# Fitting an antibody to an ANR family transcriptional regulator

The surface covered by this antibody Fv is largely helical, with nonpolar patches lying among charged side chains and a flexible-looking, glycine-rich tail at one edge. It belongs to an ANR family transcriptional regulator from Enterobacterales.

Target sequence: MKSFSVFQQVATTAARFERTGDFVTAARLWRKAFVISVNPANENWCQVRAQHCENVLRRLTGNVMNSIGGVA

Starting antibody: VH: QVQLQQSGPELVRPGVSVKISCKGSGYTFTDYFLHWVKQSHAESLEWIGVIYPGKGKTNYNQKFKDKATMTVDISSSTAYLELARLTSEDSAIYYCAREDIVYFPFAYWGQGTLVTVSS VL: DIVMTQTPKFLLVSAGDKVTITCKASQSINRELTWYQQKPGQSPKLLIYYASTRHAGVPDRFTGSGYGTDFTFTISTVQAEDLAVYFCQQQLKTVYTFGGGTKVEIK

Folding the sequences together gives this model.
Amino acid sequence: MKSFSVFQQVATTAARFERTGDFVTAARLWRKAFVISVNPANENWCQVRAQHCENVLRRLTGNVMNSIGGVA
Amino acid sequence: QVQLQQSGPELVRPGVSVKISCKGSGYTFTDYFLHWVKQSHAESLEWIGVIYPGKGKTNYNQKFKDKATMTVDISSSTAYLELARLTSEDSAIYYCAREDIVYFPFAYWGQGTLVTVSS
Amino acid sequence: DIVMTQTPKFLLVSAGDKVTITCKASQSINRELTWYQQKPGQSPKLLIYYASTRHAGVPDRFTGSGYGTDFTFTISTVQAEDLAVYFCQQQLKTVYTFGGGTKVEIK
Repeated sequence: MKSFSVFQQVATTAARFERTGDFVTAARLWRKAFVISVNPANENWCQVRAQHCENVLRRLTGNVMNSIGGVA
Repeated sequence: QVQLQQSGPELVRPGVSVKISCKGSGYTFTDYFLHWVKQSHAESLEWIGVIYPGKGKTNYNQKFKDKATMTVDISSSTAYLELARLTSEDSAIYYCAREDIVYFPFAYWGQGTLVTVSS
Repeated sequence: DIVMTQTPKFLLVSAGDKVTITCKASQSINRELTWYQQKPGQSPKLLIYYASTRHAGVPDRFTGSGYGTDFTFTISTVQAEDLAVYFCQQQLKTVYTFGGGTKVEIK
């Protein structure tokens, strides 16, 4: 019971990159976690976090950045 | 130990299709993204697409959208790549590759399946 | 698509030499760059990901560096078993793309 699911490992990693300011990597990982997730609450949470990271990137750069891993 | 075992070589005529397989073992097949990669010659690697077996969700390189179909059989932990209407340009080695969790590099590769299209 | 331009295409070196391979992306990929080794008759093998992180079990002589568009892969002291084609790959966004490869031969 101490192992984390693949979803939890990806989402935890995404959150770590977000906290340390790597919003490019964080957004990519949140979008992967969205694909992996199995329930609507987790899907919504991942989508909200990914959008937040992408919004921060737009503010920092003044441009639309590459945002998407998608299924990738 | 994570292993990806691919089906054997295929020698086929132009115009037919081929379906090659990639069996995953040593891990939970439905939990990881699986990719297909084409190698036409020693310096040419091309990404075909990715499938997430847990949901059957796919994303294709648009170059291969009308050529390749990726499917999975969860009960046998096996992924398939079907190549349609083969031409000599489809002759290549085809690899399946699985992502690692951290940063998702392609950490595990199948041995490759040689497809030869001859007239 | 993000084009990955890899140079040189071919290197002939002696054992003990330093090998340097560069990979240039047509747009910024931050650190989302991976290096693979493909020995004759084998599948690609992961060496380095996130531009500079060595995969488990990869010897210290293999290093990667770079950020943004310009990336460097180095073998500090090349050995006979390092004869291979080396590829970079970007994984920032689909379509994932590879460099054209660098064939390293040992004389």

All structures and outcomes here were computed, and none was measured in an experiment. Numbering runs sequentially along each chain and follows no antibody scheme. Each candidate was made from the running best, initially the starting antibody, and compared with it.

## CDR-L3 and the charged centre

The first candidate carried light-chain L92R. Leu92, in CDR-L3, had only grazed target Val24, Arg28 and Ile68. The predicted effect on binding was a large reduction, and the complex could no longer be modelled with confidence. A positive charge beside target Arg28 was probably unwelcome, although the longer side chain may also have fitted poorly.

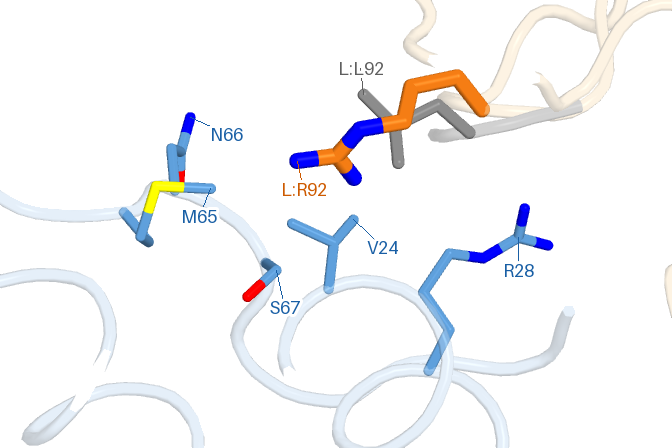
Light-chain L92R near target Val24, Arg28 and Ser67, with the old side chain gray, the new one orange and target residues blue. Each close-up shows one of several predicted models, with close polar atoms joined by dashes; the discussion ignores those that don't recur across predictions.

Next came light-chain L92F + T94S. The same leucine was replaced along with Thr94, which had brushed target Gly69 and Ala72. Predicted binding suffered badly, and no reliable arrangement emerged. Phenylalanine is uncharged, so crowding at light-chain 92 could account for both results, but the serine may have contributed.

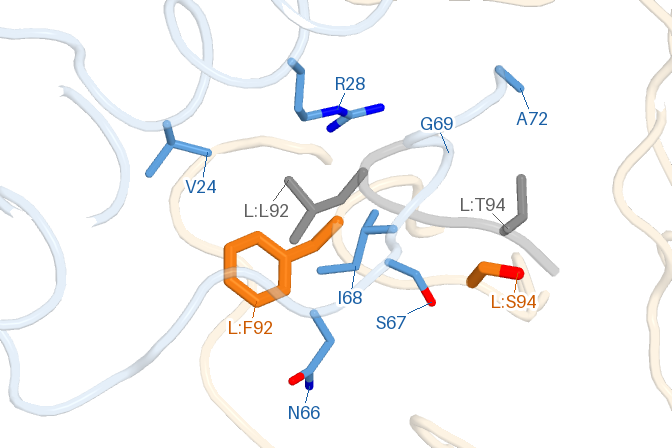
Light-chain L92F + T94S with target Val24, Arg28, Ile68, Gly69 and Ala72.

Heavy-chain D31E + E99Q altered Asp31, which rested against target Val6, and Glu99, which formed a salt bridge with target Lys32. By the model's reckoning, this variant was a far weaker binder, with no dependable placement. Glutamine resembles glutamate in shape but lacks its charge, making loss of the salt bridge the likelier cause, though neither edit was tried alone.

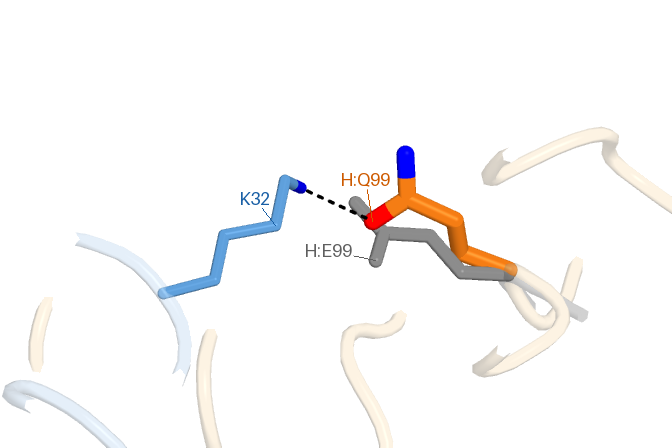
Heavy-chain E99Q beside target Lys32.

## CDR-H3 and the neighbouring loops

Heavy-chain V102L enlarged a CDR-H3 valine that had no consistent contact with the target. The computed binding outcome was a wash. Leucine just reached target Thr13, apparently too lightly to matter.

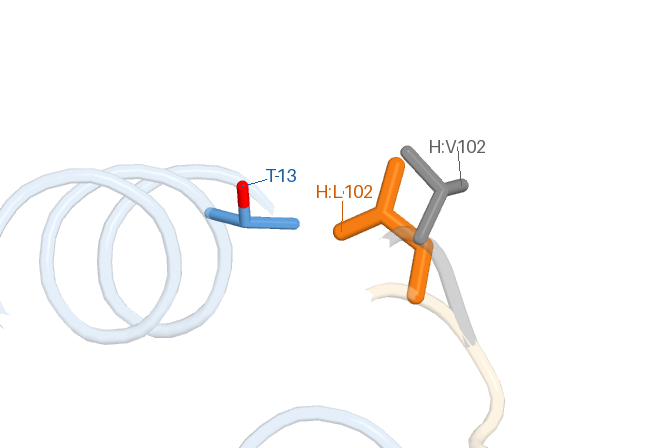
Heavy-chain V102L near target Thr13.

In heavy-chain D31I + Y103S, the aspartate beside target Val6 changed together with Tyr103, which lay against target Phe17 and Thr25 and made a backbone hydrogen bond to target Arg28. The predicted effect on binding was a reduction. Ile31 still met target Val6, but Ser103 lost the tyrosine's contacts. Heavy-chain residues 100, 101 and 103 now made backbone hydrogen bonds to target Lys32, while heavy-chain Phe104 left target Val10. These new bonds may have been poor compensation for the missing ring.

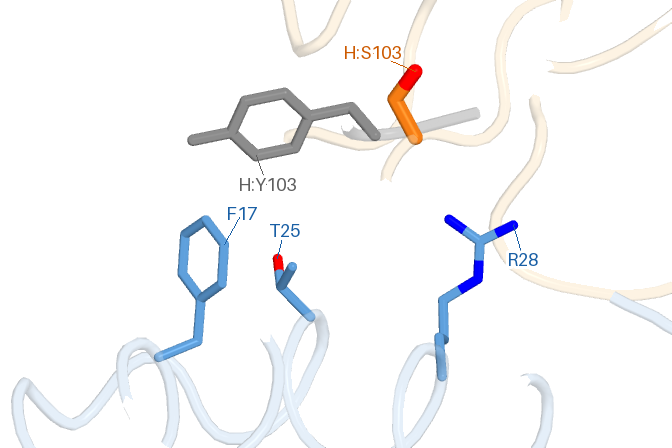
Heavy-chain Y103S with target Phe17, Thr25 and Arg28.

Heavy-chain Y52I + Y103E replaced that tyrosine again, along with Tyr52 of CDR-H2, which covered target Val35 and Ile36. Predicted binding suffered severely, and the model could not settle on a complex. Removing both rings and placing a charge near target Phe17 plausibly cost too much nonpolar contact.

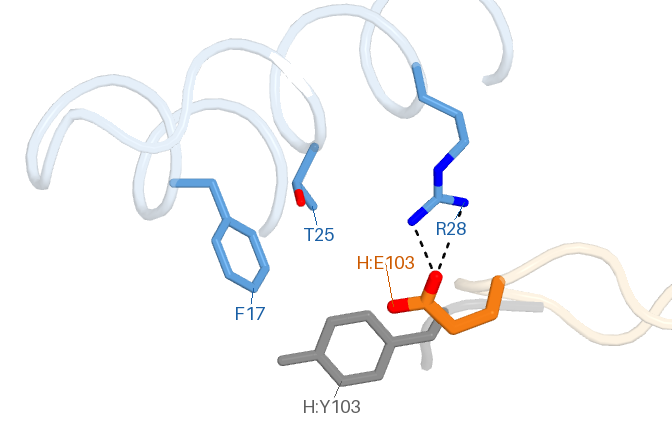
Heavy-chain Y103E with target Phe17, Thr25 and Arg28.

Light-chain E32K + T94S paired the threonine edit near the target's tail with a charge reversal in CDR-L1. Glu32 had hydrogen-bonded to target Thr25 and lain against target Arg28 in a salt bridge. The model judged this variant a much weaker binder and could not position it reliably. Repulsion between the lysine and target Arg28 was a natural explanation, but T94S, also present in an earlier large loss, could not be cleared.

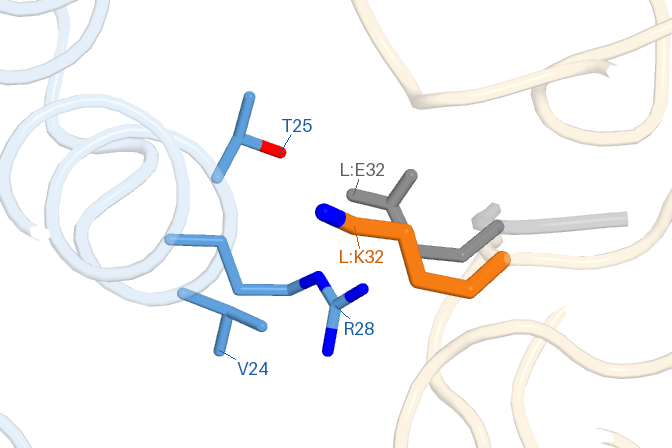
Light-chain E32K with target Val24, Thr25 and Arg28.

The next candidate joined heavy-chain Y32H + F104L to light-chain E32D + Y50L. In the heavy chain, Tyr32 had touched target Val6, and Phe104 target Val10, Leu29 and Lys32. In the light chain, Glu32 had held target Thr25 and Arg28, and Tyr50 had hydrogen-bonded to target Asp22. The computed binding outcome was a loss.

Heavy-chain His32 only skimmed target Val6, and Leu104 met target Arg28 and Lys32 but not Val10 or Leu29. Light-chain Asp32 kept only the salt bridge, and Leu50 made no lasting contact. Every side chain had shrunk, suggesting a cumulative loss of reach.

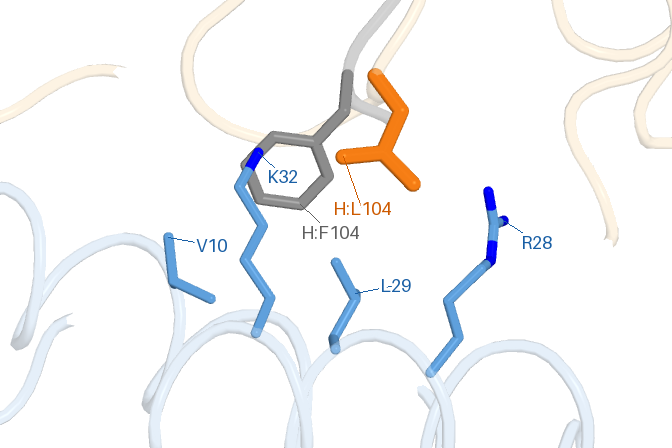
Heavy-chain F104L with target Val10, Arg28, Leu29 and Lys32.

Heavy-chain I101L exchanged an isoleucine lying against target Gln9 for its isomer. The predicted effect on binding was neutral. Leucine kept the same contact, so the position of the branch seemed to matter little.

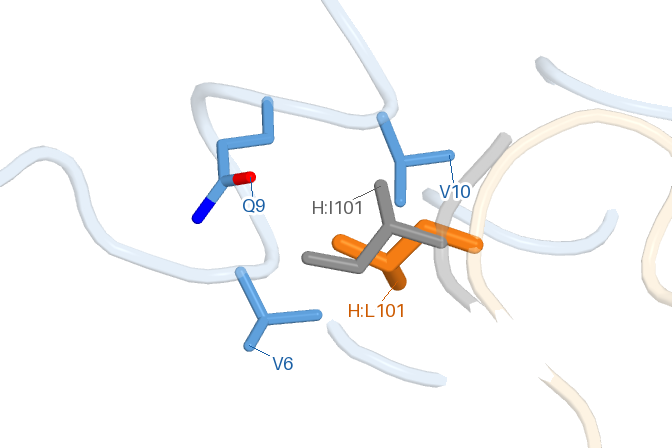
Heavy-chain I101L with target Val6, Gln9 and Val10.

## Around target Arg28 and the tail

Light-chain E32H replaced the glutamate that hydrogen-bonded to target Thr25 and paired with target Arg28. Predicted binding improved, and this candidate became the running best. Histidine lay against both residues and hydrogen-bonded to each. Elsewhere, heavy-chain Asn59 gained a hydrogen bond to the backbone of target Gly70 and contact with target Ala72. A mostly neutral polar ring apparently offered a fit worth more than the salt bridge, without the positive charge of lysine.

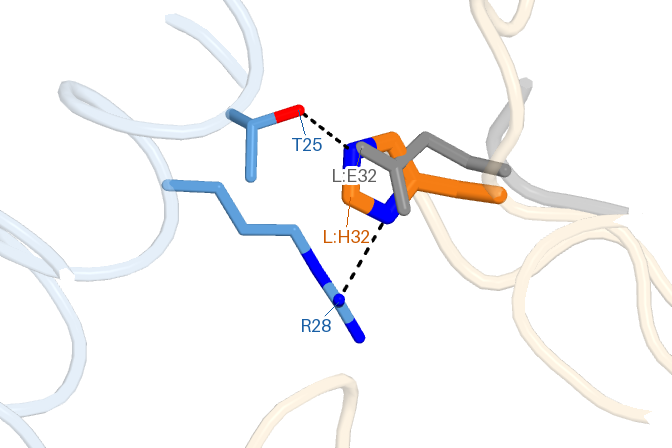
Light-chain E32H with target Thr25 and Arg28.

Heavy-chain V102L + light-chain T94W followed. Val102 now touched target Thr13, and Thr94 skirted target Gly69, Gly70 and Val71. By the model's reckoning, the variant was a weaker binder. Leu102 kept its contact, but Trp94 found no stable partner. Light-chain Tyr96 gained a hydrogen bond to target Arg28, while heavy-chain Asn59 lost its new hold on the tail and heavy-chain Phe104 left target Val10. Since V102L had been neutral earlier, the bulky tryptophan was the likelier cause.

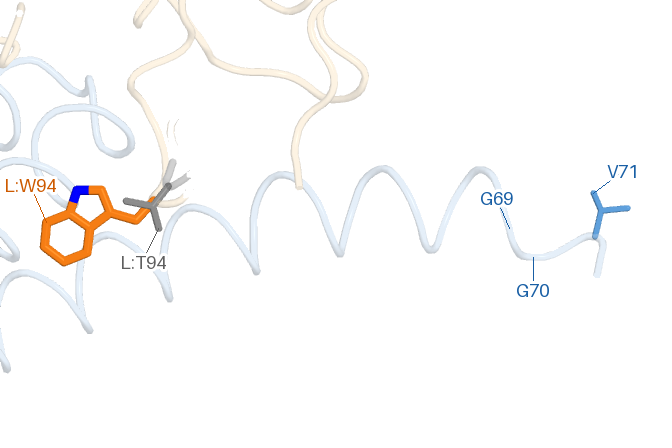
Light-chain T94W with target Gly69, Gly70 and Val71.

Heavy-chain K55L + F104D came with light-chain Y50R + L92Y. Lys55 had touched target Val35, hydrogen-bonded to the backbone of target Val35 and Ser37, and formed a salt bridge with target Glu43. Phe104 had met target Val10, Arg28, Leu29 and Lys32. Tyr50 had contacted target Phe17, Asp22 and Thr25, and Leu92 target Val24 and Ile68. The computed binding outcome was a heavy loss, leaving no trustworthy structure. Stripping polar bonds, charging nonpolar contacts and enlarging light-chain 92 could each have contributed.

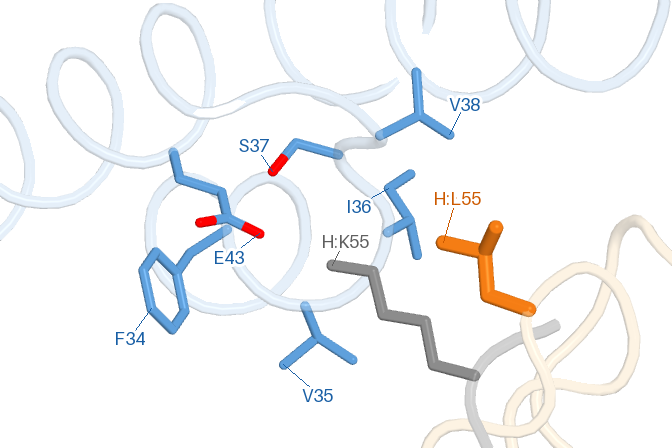
Heavy-chain K55L with target Val35, Ile36, Ser37 and Glu43.

Heavy-chain F33M + light-chain Q91S changed a ring spanning target Lys32, Val35 and Ile36 and a glutamine with a backbone hydrogen bond to target Arg28. The predicted effect on binding was a large reduction. Ser91 preserved that bond, but Met33 reached only target Lys32, and heavy-chain Tyr52 also lost target Ile36. Backbone hydrogen bonds shifted elsewhere, with some gained. Uncovering the nonpolar patch was the most plausible cause, though the serine's share remained unknown.

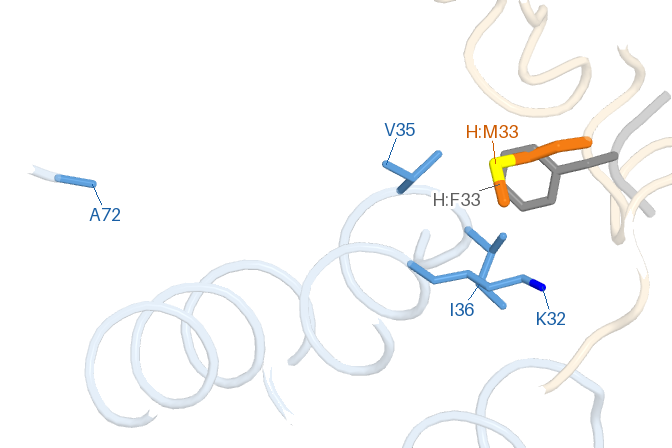
Heavy-chain F33M with target Lys32, Val35, Ile36 and Ala72.

Heavy-chain P105S + light-chain Q91D replaced a CDR-H3 proline that made no regular target contact and the same glutamine beside target Arg28. Predicted binding improved, and both edits entered the running best. Asp91 kept the backbone bond and added a salt bridge to target Arg28, while Ser105 stayed clear of the target. Heavy-chain residues 100 and 101 gained backbone hydrogen bonds to target Lys32, although Tyr103 lost its bond to target Arg28 and Phe104 left target Val10. The charge pair, a freer loop, or both may have helped.

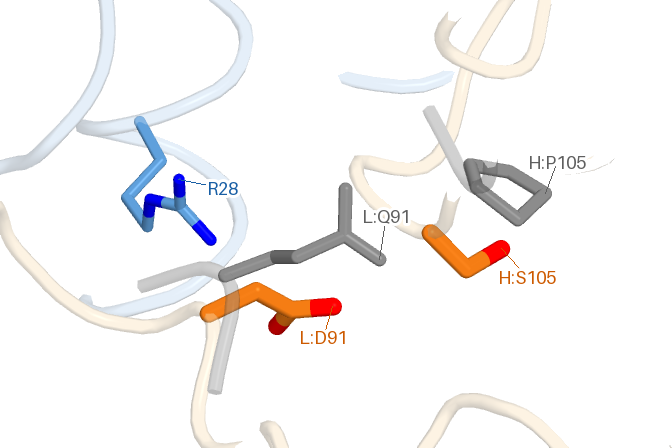
Light-chain Q91D + heavy-chain P105S, shown with target Arg28.

## CDR-H3 and CDR-L1

Heavy-chain V102E + Y103F was combined with light-chain H32R + D91V. Val102 had touched target Gln9 and Thr13, Tyr103 had touched target Phe17, and both made backbone hydrogen bonds to target Lys32. His32 had held target Thr25 and Arg28, and Asp91 had paired with that arginine. The model rated the variant a far weaker binder and found no convincing complex. Removing an acid and adding a base beside target Arg28 probably hurt, though the heavy-chain edits may have as well.

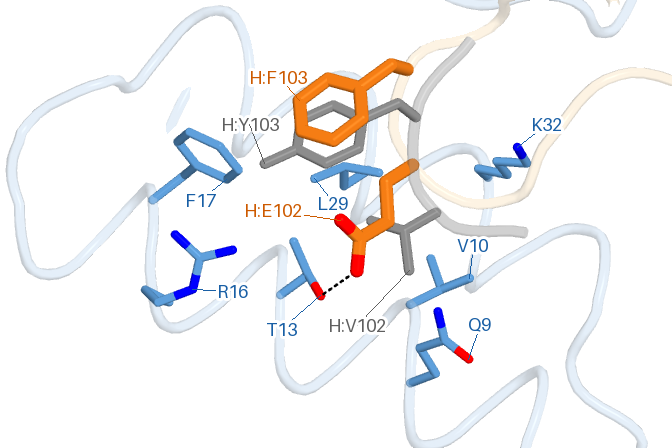
Heavy-chain V102E + Y103F with target Gln9, Thr13, Phe17 and Lys32.

Another candidate carried heavy-chain D100A + I101L + V102L and light-chain R31I. All three heavy-chain residues had made backbone hydrogen bonds to target Lys32, with Ile101 also touching target Val6 and Gln9, and Val102 target Gln9 and Thr13. Arg31 had no persistent contact. The computed binding outcome was a gain, and these edits were kept.

Ala100 and Leu101 retained their backbone bonds, and both leucines reached target Val10, although Leu102 gave up target Thr13 and Lys32. Ile31 lightly touched target Phe17, Asp22 and Thr25. Heavy-chain Tyr103 left target Phe17, and light-chain Tyr50 lost its bond to target Asp22. Better nonpolar coverage may explain the gain, but each leucine edit had been neutral alone in the starting antibody, and no single edit could be credited.

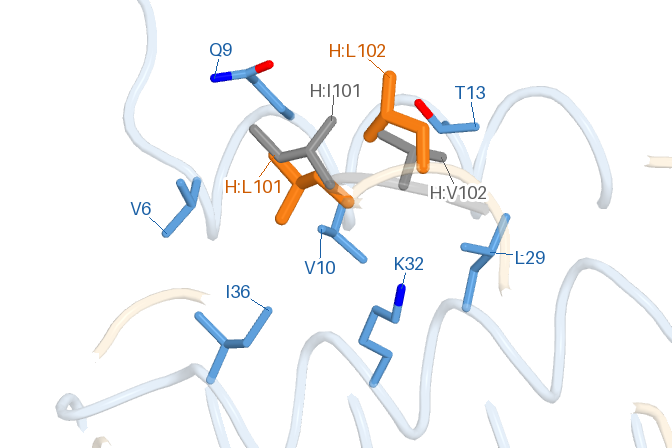
Heavy-chain I101L + V102L with target Val6, Gln9, Val10, Thr13 and Lys32.

## The interface as a whole

That last candidate was the best overall, with a confidently modelled interface and far better predicted binding than the start. It carried heavy-chain D100A + I101L + V102L + P105S and light-chain R31I + E32H + Q91D.

Final antibody: VH: QVQLQQSGPELVRPGVSVKISCKGSGYTFTDYFLHWVKQSHAESLEWIGVIYPGKGKTNYNQKFKDKATMTVDISSSTAYLELARLTSEDSAIYYCAREALLYFSFAYWGQGTLVTVSS VL: DIVMTQTPKFLLVSAGDKVTITCKASQSINIHLTWYQQKPGQSPKLLIYYASTRHAGVPDRFTGSGYGTDFTFTISTVQAEDLAVYFCQQDLKTVYTFGGGTKVEIK

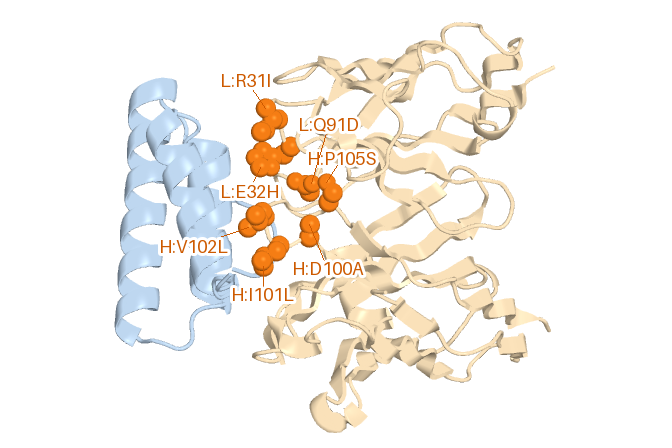
The final complex, with the target pale blue, the antibody pale orange and side chains that differ from the start as orange spheres.

The predictions favored an interface built around target Arg28 and Lys32. Arg28 was best served by histidine at light-chain 32 and aspartate at light-chain 91, and Lys32 by heavy-chain Glu99 and the CDR-H3 backbone. Around them, the favored designs kept rings at heavy-chain 33 and 52 over target Val35 and Ile36, heavy-chain Phe104 against target Leu29, and light-chain Tyr50 by target Phe17. Aliphatic side chains at heavy-chain 101 and 102 covered target Gln9 and Val10, while heavy-chain Lys55 paired with target Glu43.

The predictions disfavored positive charge near target Arg28, bulkier residues at light-chain 92 and 94, and replacing interface rings, including heavy-chain Tyr103, with small or charged side chains. Most of these preferences came from combined edits, so they are firmer for each region than for any one position.